# Side chains at the interface of a minibinder and a Bradyrhizobium antidote protein

Our target was the addiction module antidote protein from an unclassified Bradyrhizobium.

Target sequence: MSDRKADAKLFRDNPEAIAAYLSDAFEENDIDVILMAMNRVMRAQNVQALARESGLRRDKLYVTFSGETEPFLYRVMALLNALGVGLTVKARPPRPIPPRPKLGRPRKRSAGAPVD

Starting binder sequence: MSEIERSLVKALRAAGKGEETVTFTASESSLLRVLRHARREQRRQGIEKSKVRFVYSDGVGTIRAKSPEIFRIGVEALRLVVEEEAQ

Computed backbone of the complex, before any changes:
Amino acid sequence: MSDRKADAKLFRDNPEAIAAYLSDAFEENDIDVILMAMNRVMRAQNVQALARESGLRRDKLYVTFSGETEPFLYRVMALLNALGVGLTVKARPPRPIPPRPKLGRPRKRSAGAPVD
Amino acid sequence: MSEIERSLVKALRAAGKGEETVTFTASESSLLRVLRHARREQRRQGIEKSKVRFVYSDGVGTIRAKSPEIFRIGVEALRLVVEEEAQ
């Protein structure tokens, strides 16, 4: 269970730690994981100051990153920029193609038998 | 009865009533495990358009969905985590 004091030690004024933590969340490629991570980092900050730096009202920050809704991308970008980090993209590894079992001829439905 | 077992009882009652949300006490790590089980099950079922949602803040987790059927996927995922933690 996260502790706001412990989170402040990890993330306040520490863009390298923020970038590492959020990068792991983004790599999971799941909106709920991403929002939980962003909310944790946001709440570790001086949220009043973060509102000034991001240009988002304080109540908007709490609502946008609460996890209740999916945020507009520009708000995500505004928060990240205010945190001293930014988005980049990487190529994903190619998706593996599962081996196809080859058992000779395709199986024929025995239902061809109900010729009636 | 442990706190996560109480959470499961609450979630099962909500699912039995056809509800689509439940809020309970949870650690972040436990809720993430529930999320990962639920994502695996949704992929197995081919569910792409609507997924169970997970919200966490300050020791409180929420499972919610747009339908009771999707909600039950989240509740079953919670059951699996409860079973894992009981070992």

Every structure and outcome here came from computational prediction, and none from an assay.

## The binder's second helix and second strand

Let's begin on the binder's second helix, with leucine in place of Arg39. This design underperformed the starting sequence, our first baseline, by a wide margin in silico. The arginine had rested against the target's Asp30 and formed salt bridges with Asp30 and Asp32. With leucine, no reliable binding arrangement emerged, plausibly because this acidic patch needed a positive partner.

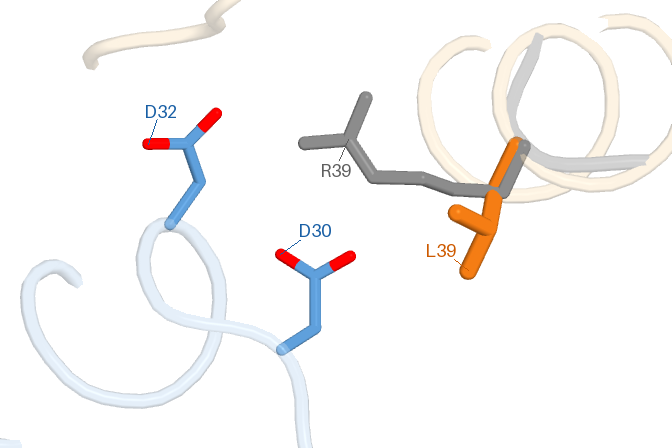
Leucine in place of binder Arg39, overlaid on the baseline pose, with the old side chain gray, the new one orange, and target Asp30 and Asp32 blue. Here and below, any dashes link polar atoms that lie close in one sampled model; a bond that most other predictions lack is treated as absent in the text.

On the second strand, tryptophan in place of Phe54 was computed to be strongly unfavorable. Phenylalanine had lain against the target's Asp32 and made a backbone hydrogen bond to it. The variant could not be placed with confidence. Tryptophan has the same backbone groups, so its bulkier ring system was the likelier problem.

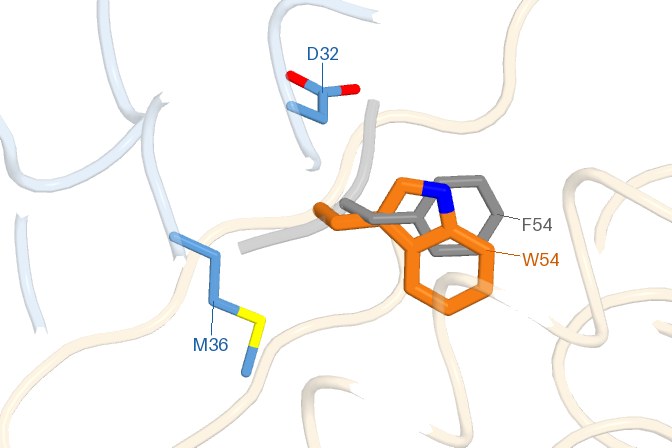
Tryptophan in place of binder Phe54, with target Asp32 and Met36.

Back on the helix, arginine in place of Leu31 underperformed heavily in silico. Leucine had met the target's Met36, one nonpolar side chain against another. Arginine left the complex poorly defined, perhaps because a charged group is costly to bury beside methionine.

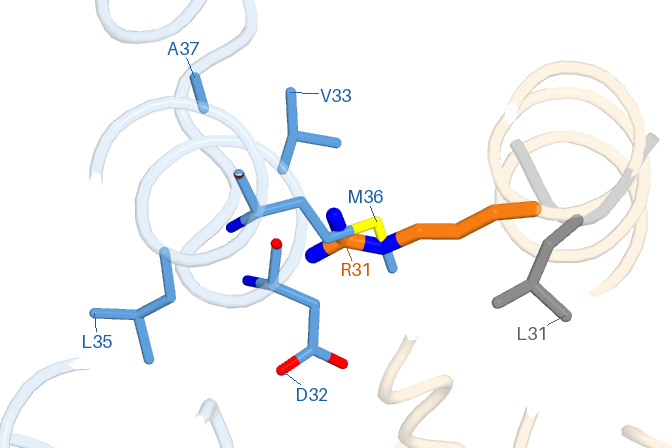
Arginine in place of binder Leu31, overlaid on the baseline pose, with target Asp32, Val33, Leu35, Met36 and Ala37.

What about tryptophan in place of Leu31? It was computed to be highly unfavorable. Where leucine had touched the target's Met36, there was again no trustworthy pose to inspect. Tryptophan is largely nonpolar, which suggested that size and shape mattered here as well.

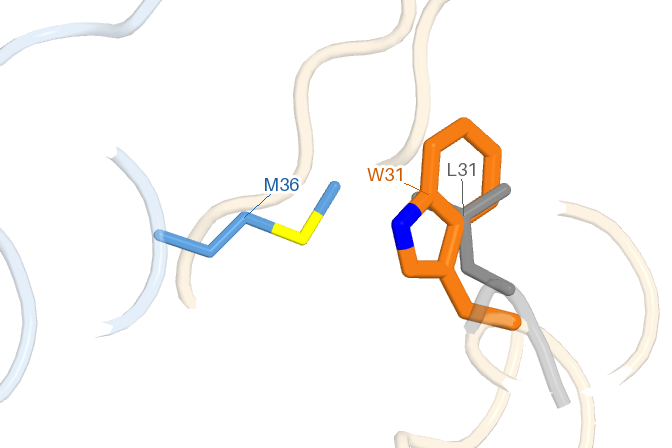
Tryptophan in place of binder Leu31, overlaid on the baseline pose, with target Met36.

With tyrosine in place of Phe54, the design fell far short of the baseline in silico. The prediction was too uncertain to show whether the strand still met the target's Asp32. Tyrosine adds only a hydroxyl group, so, taken with tryptophan, it implied little tolerance for extra bulk or polarity on this ring.

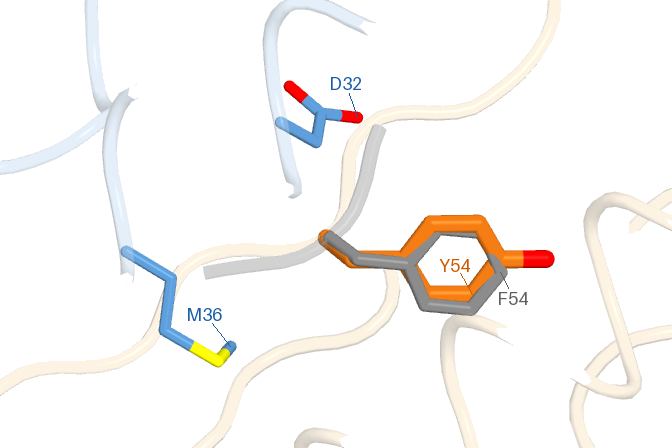
Tyrosine in place of binder Phe54, with target Asp32 and Met36.

One residue along, isoleucine in place of Val55 outperformed the baseline in silico and was carried forward. Both side chains sat against Gly67 and Glu68 in a target loop. Elsewhere, binder Arg39 and Arg64 lost their packing against target Asp30 and Glu68, respectively, so the contacts did not explain the gain. Isoleucine keeps the branching that suits a strand, and its extra carbon may have fitted the loop more closely.

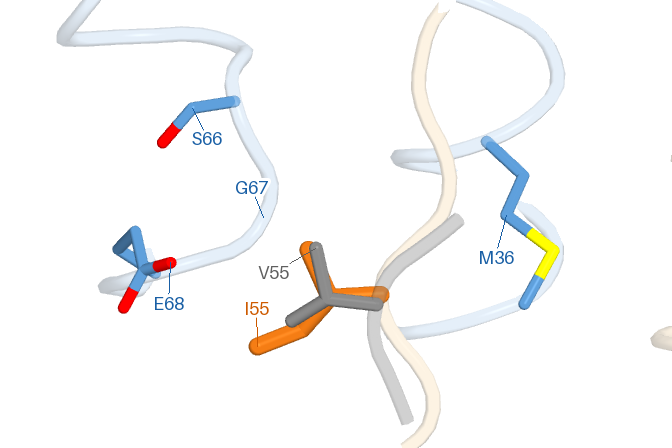
Isoleucine in place of binder Val55, with target Met36, Ser66, Gly67 and Glu68.

On that new baseline, glutamate in place of Leu31 was computed to be very unfavorable. No dependable pose remained in which to look for the contact with target Met36. A positive charge, a negative charge and a large ring had now all fared badly, pointing to a preference for a medium-sized aliphatic side chain.

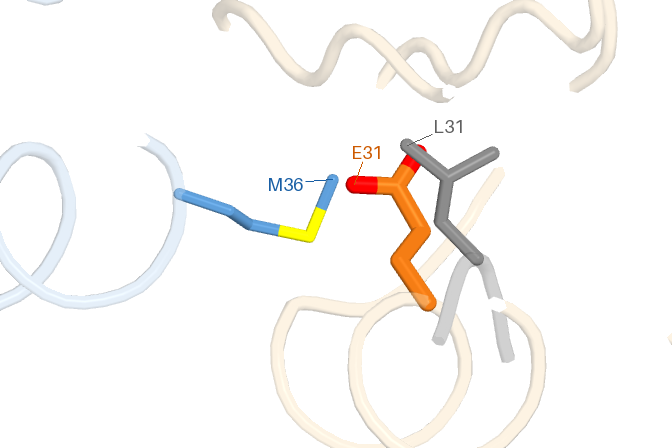
Glutamate in place of binder Leu31, with target Met36.

## The target loop around Gly67 and Glu68

Histidine in place of the binder's Ile55 greatly underperformed in silico. Isoleucine had lain against target Gly67 and Glu68, whereas the histidine design found no convincing position on the target. A flat, polar ring was presumably a poor stand-in for a branched hydrocarbon.

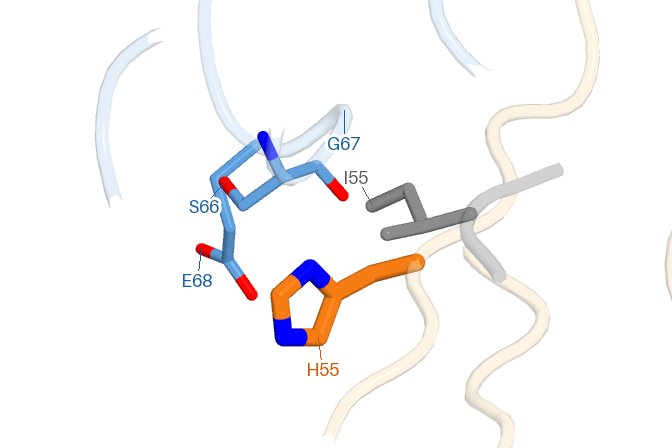
Histidine in place of binder Ile55, with target Ser66, Gly67 and Glu68.

On the third strand, lysine in place of Thr62 was computed to be favorable, and it joined the baseline. Threonine had made no consistent contact with the target, but lysine formed a salt bridge with target Glu68. Its length and positive charge probably let it engage a carboxylate that threonine could not reach. The binder's Asp58 also gained packing against the target's Arg43.

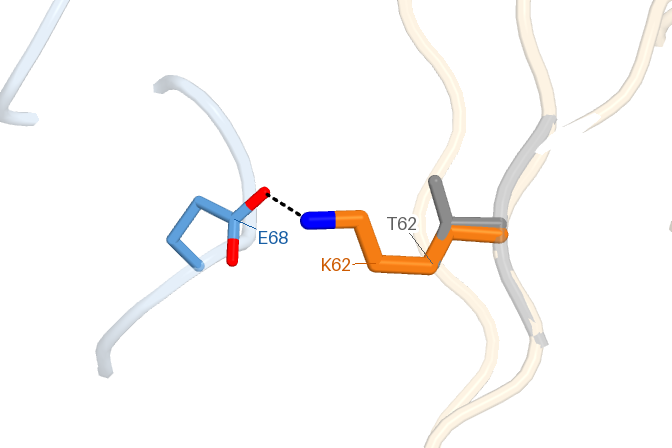
Lysine in place of binder Thr62, with target Glu68.

## The target helix around Val33 and Met36

Now consider tyrosine in place of Leu32, on the binder's second helix. This design underperformed severely in silico. Leucine had covered target Val33 and Met36, and tyrosine reached Tyr21 and Ala37 as well, but the whole binder shifted. Its Phe54 lost the backbone hydrogen bond to target Asp32, and its Arg53 stopped packing there. The binder's Glu28 gained a hydrogen bond to target Asn39, yet lost its salt bridge with target Arg40 and approached the like charge of target Asp7. The large ring seemed to win local contact at the expense of the wider fit.

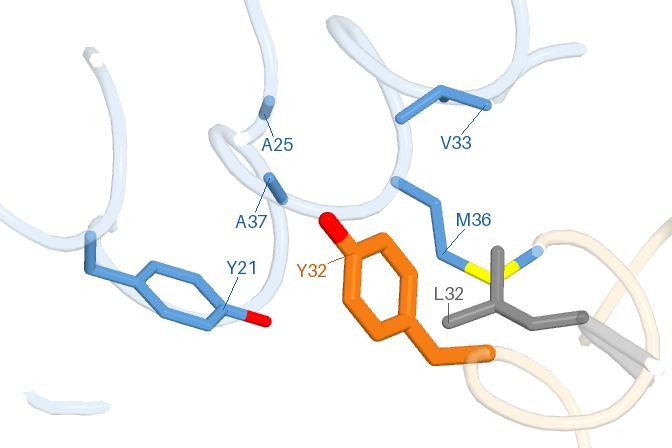
Tyrosine in place of binder Leu32, with target Tyr21, Ala25, Val33, Met36 and Ala37.

A turn further along, isoleucine in place of the binder's Leu35 outperformed the baseline in silico and was kept. Either isomer touched target Val33, and the differences lay elsewhere. Binder Glu28 now leaned on target Met36, and binder Lys49 made a hydrogen bond to the backbone of target Asn29. Moving the branch point may have let the surrounding surfaces settle together.

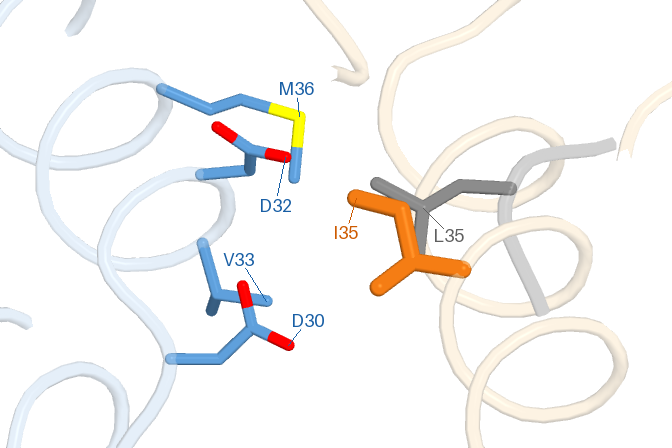
Isoleucine in place of binder Leu35, with target Asp30, Asp32, Val33 and Met36.

## The rim of the interface

Leucine in place of Val52, on the second strand, was computed to be roughly neutral, so the baseline stood. Both residues only grazed target Asp32. Binder Arg36 gained packing against target Glu28, while binder Asp58 lost it against target Arg43. A conservative substitution at so marginal a contact apparently mattered little.

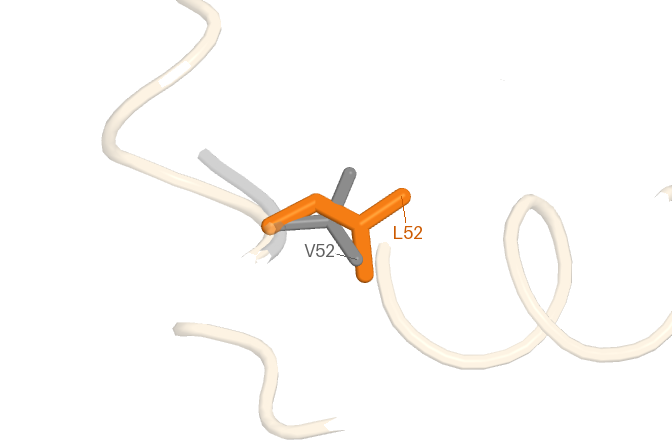
Leucine in place of binder Val52, with no target residue near enough to be drawn.

Glutamate in place of the binder's Arg40, on the second helix, performed about as well as the baseline in silico and was not retained. Neither side chain had a lasting partner on the target, which probably explained why even a charge reversal was tolerated. Binder Asp58 again lost its packing against target Arg43, at no evident cost.

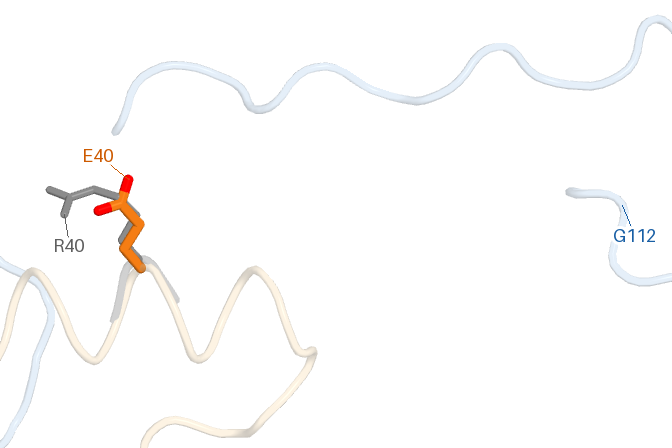
Glutamate in place of binder Arg40, with target Gly112.

## The target helix from Asp32 to Met36

Proline in place of the binder's Leu32 was computed to be unfavorable. It kept the contact with target Met36 but gave up Val33. The binder's Glu28 also lost its hydrogen bond to target Tyr21 and its packing against Met36, and came near the negative charge of target Asp7. Proline's short reach and constrained backbone could both have contributed. Together with tyrosine, it suggested that leucine was well sized for this spot.

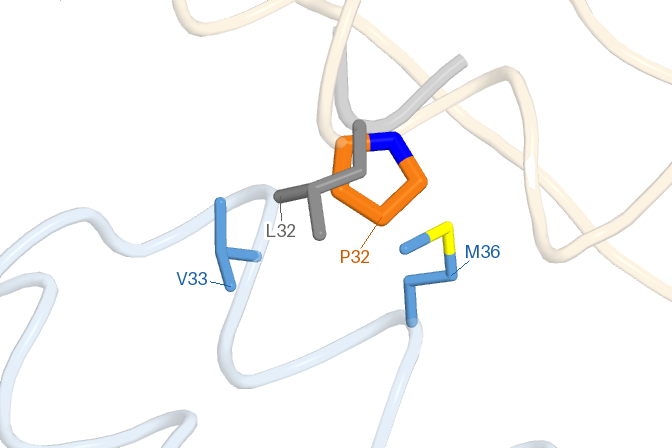
Proline in place of binder Leu32, with target Val33 and Met36.

On the second strand, the design with methionine in place of Arg53 underperformed in silico. Arginine had tied the target's helix and loop together, packing against Asp32 and pairing with its charge while hydrogen bonding to the backbone of Gly67. Methionine merely brushed Asp32, and binder Leu31 and Leu32 both lost touch with target Met36. The arginine's charged head therefore seemed to help position the nonpolar patch too.

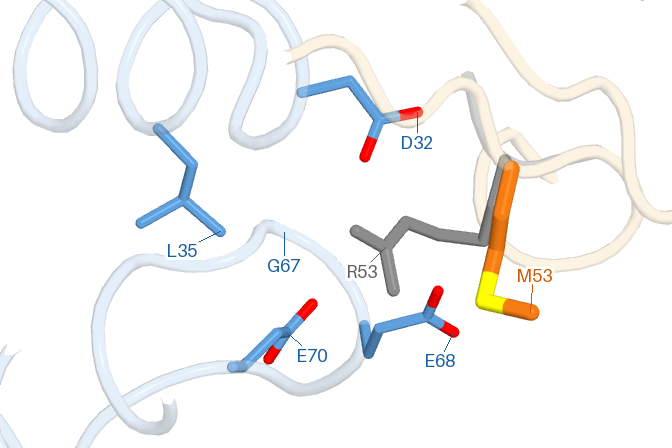
Methionine in place of binder Arg53, with target Asp32, Leu35, Gly67, Glu68 and Glu70.

## The target's Glu68 loop and C-terminal tail

Glycine in place of the binder's Lys62 was computed to be unfavorable. The salt bridge with target Glu68 disappeared, and a new hydrogen bond from binder Ser57 to target Arg43 evidently did not compensate. Glycine can also loosen a strand, but since threonine had ranked below lysine too, the charge pair was the simplest explanation.

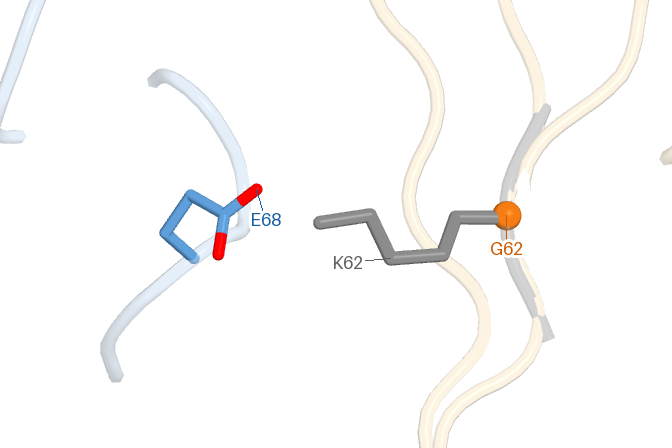
Glycine in place of binder Lys62, with target Glu68.

On the second helix, isoleucine in place of the binder's Arg43 made little difference in silico, and the baseline was unchanged. Arginine had only skimmed Val115 in the target's tail, and isoleucine made no persistent contact. That fringe interaction appeared dispensable.

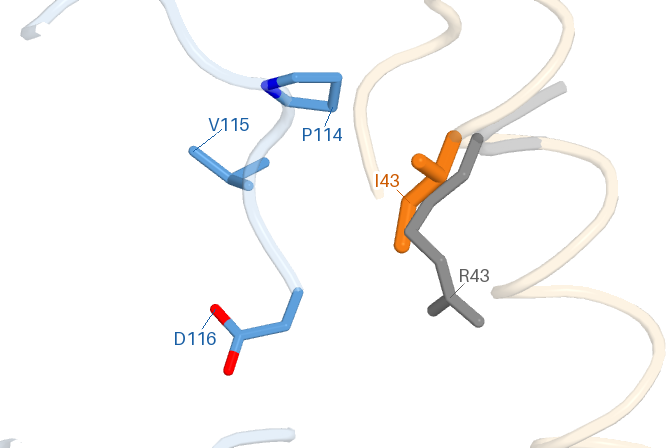
Isoleucine in place of binder Arg43, with target Pro114, Val115 and Asp116.

Tyrosine in place of Ile55, on the second strand, underperformed by a large margin in silico. It still touched target Gly67 but no longer Glu68. Binder Arg53 gained a salt bridge with target Glu70, while binder Asp58 lost packing against target Arg43. As with histidine, a ring seemed ill suited to a place where valine and isoleucine had fitted.

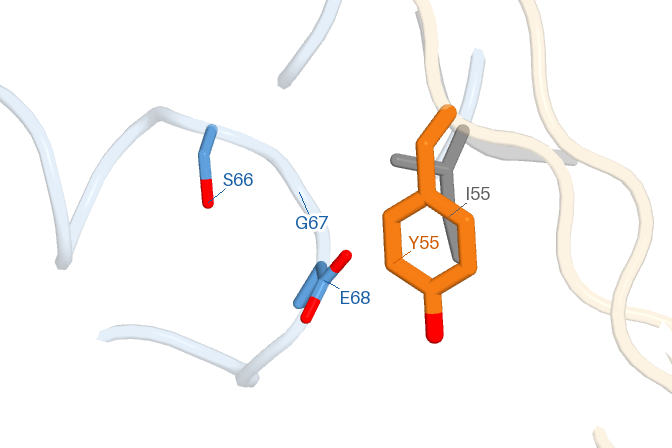
Tyrosine in place of binder Ile55, with target Ser66, Gly67 and Glu68.

## The interface as a whole

The best design in the series carried isoleucine in place of Leu35, isoleucine in place of Val55 and lysine in place of Thr62. It far outperformed the starting binder in silico, and its interface was predicted with confidence.

Final binder sequence: MSEIERSLVKALRAAGKGEETVTFTASESSLLRVIRHARREQRRQGIEKSKVRFIYSDGVGKIRAKSPEIFRIGVEALRLVVEEEAQ

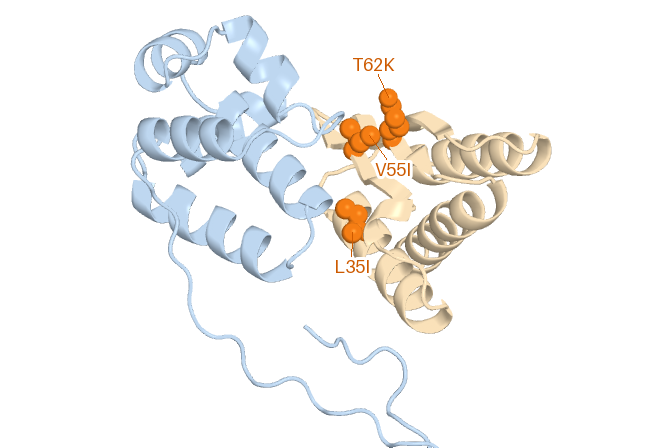
The whole final complex, with the target pale blue, the binder pale orange, and the side chains that differ from the start as orange spheres.

So what did this target want from a binder? Over its Val33 and Met36, the predictions favored medium-sized aliphatic side chains, namely the binder's Leu31, Leu32 and Ile35. Along the binder's second strand, they favored Phe54, with its backbone hydrogen bond to target Asp32, and the branched Ile55 against target Gly67 and Glu68.

Around that core, they favored long, positive side chains facing the target's acids: binder Arg39 at Asp30 and Asp32, binder Arg53 at Asp32, and binder Lys62 at Glu68. The modelled complex also paired binder Arg36 and Arg64 with target Glu28 and Glu68, binder Glu28 with target Arg40, and binder Asp58 with target Arg4 and Arg43, although no substitution tested those pairs. Binder positions 40, 43 and 52 each tolerated the change tried there.

On the binder, the predictions argued against charge or a large ring at position 31, tyrosine or proline at 32, a ring larger than phenylalanine's at 54, aromatic rings at 55, and removing the positive charge at 39, 53 or 62.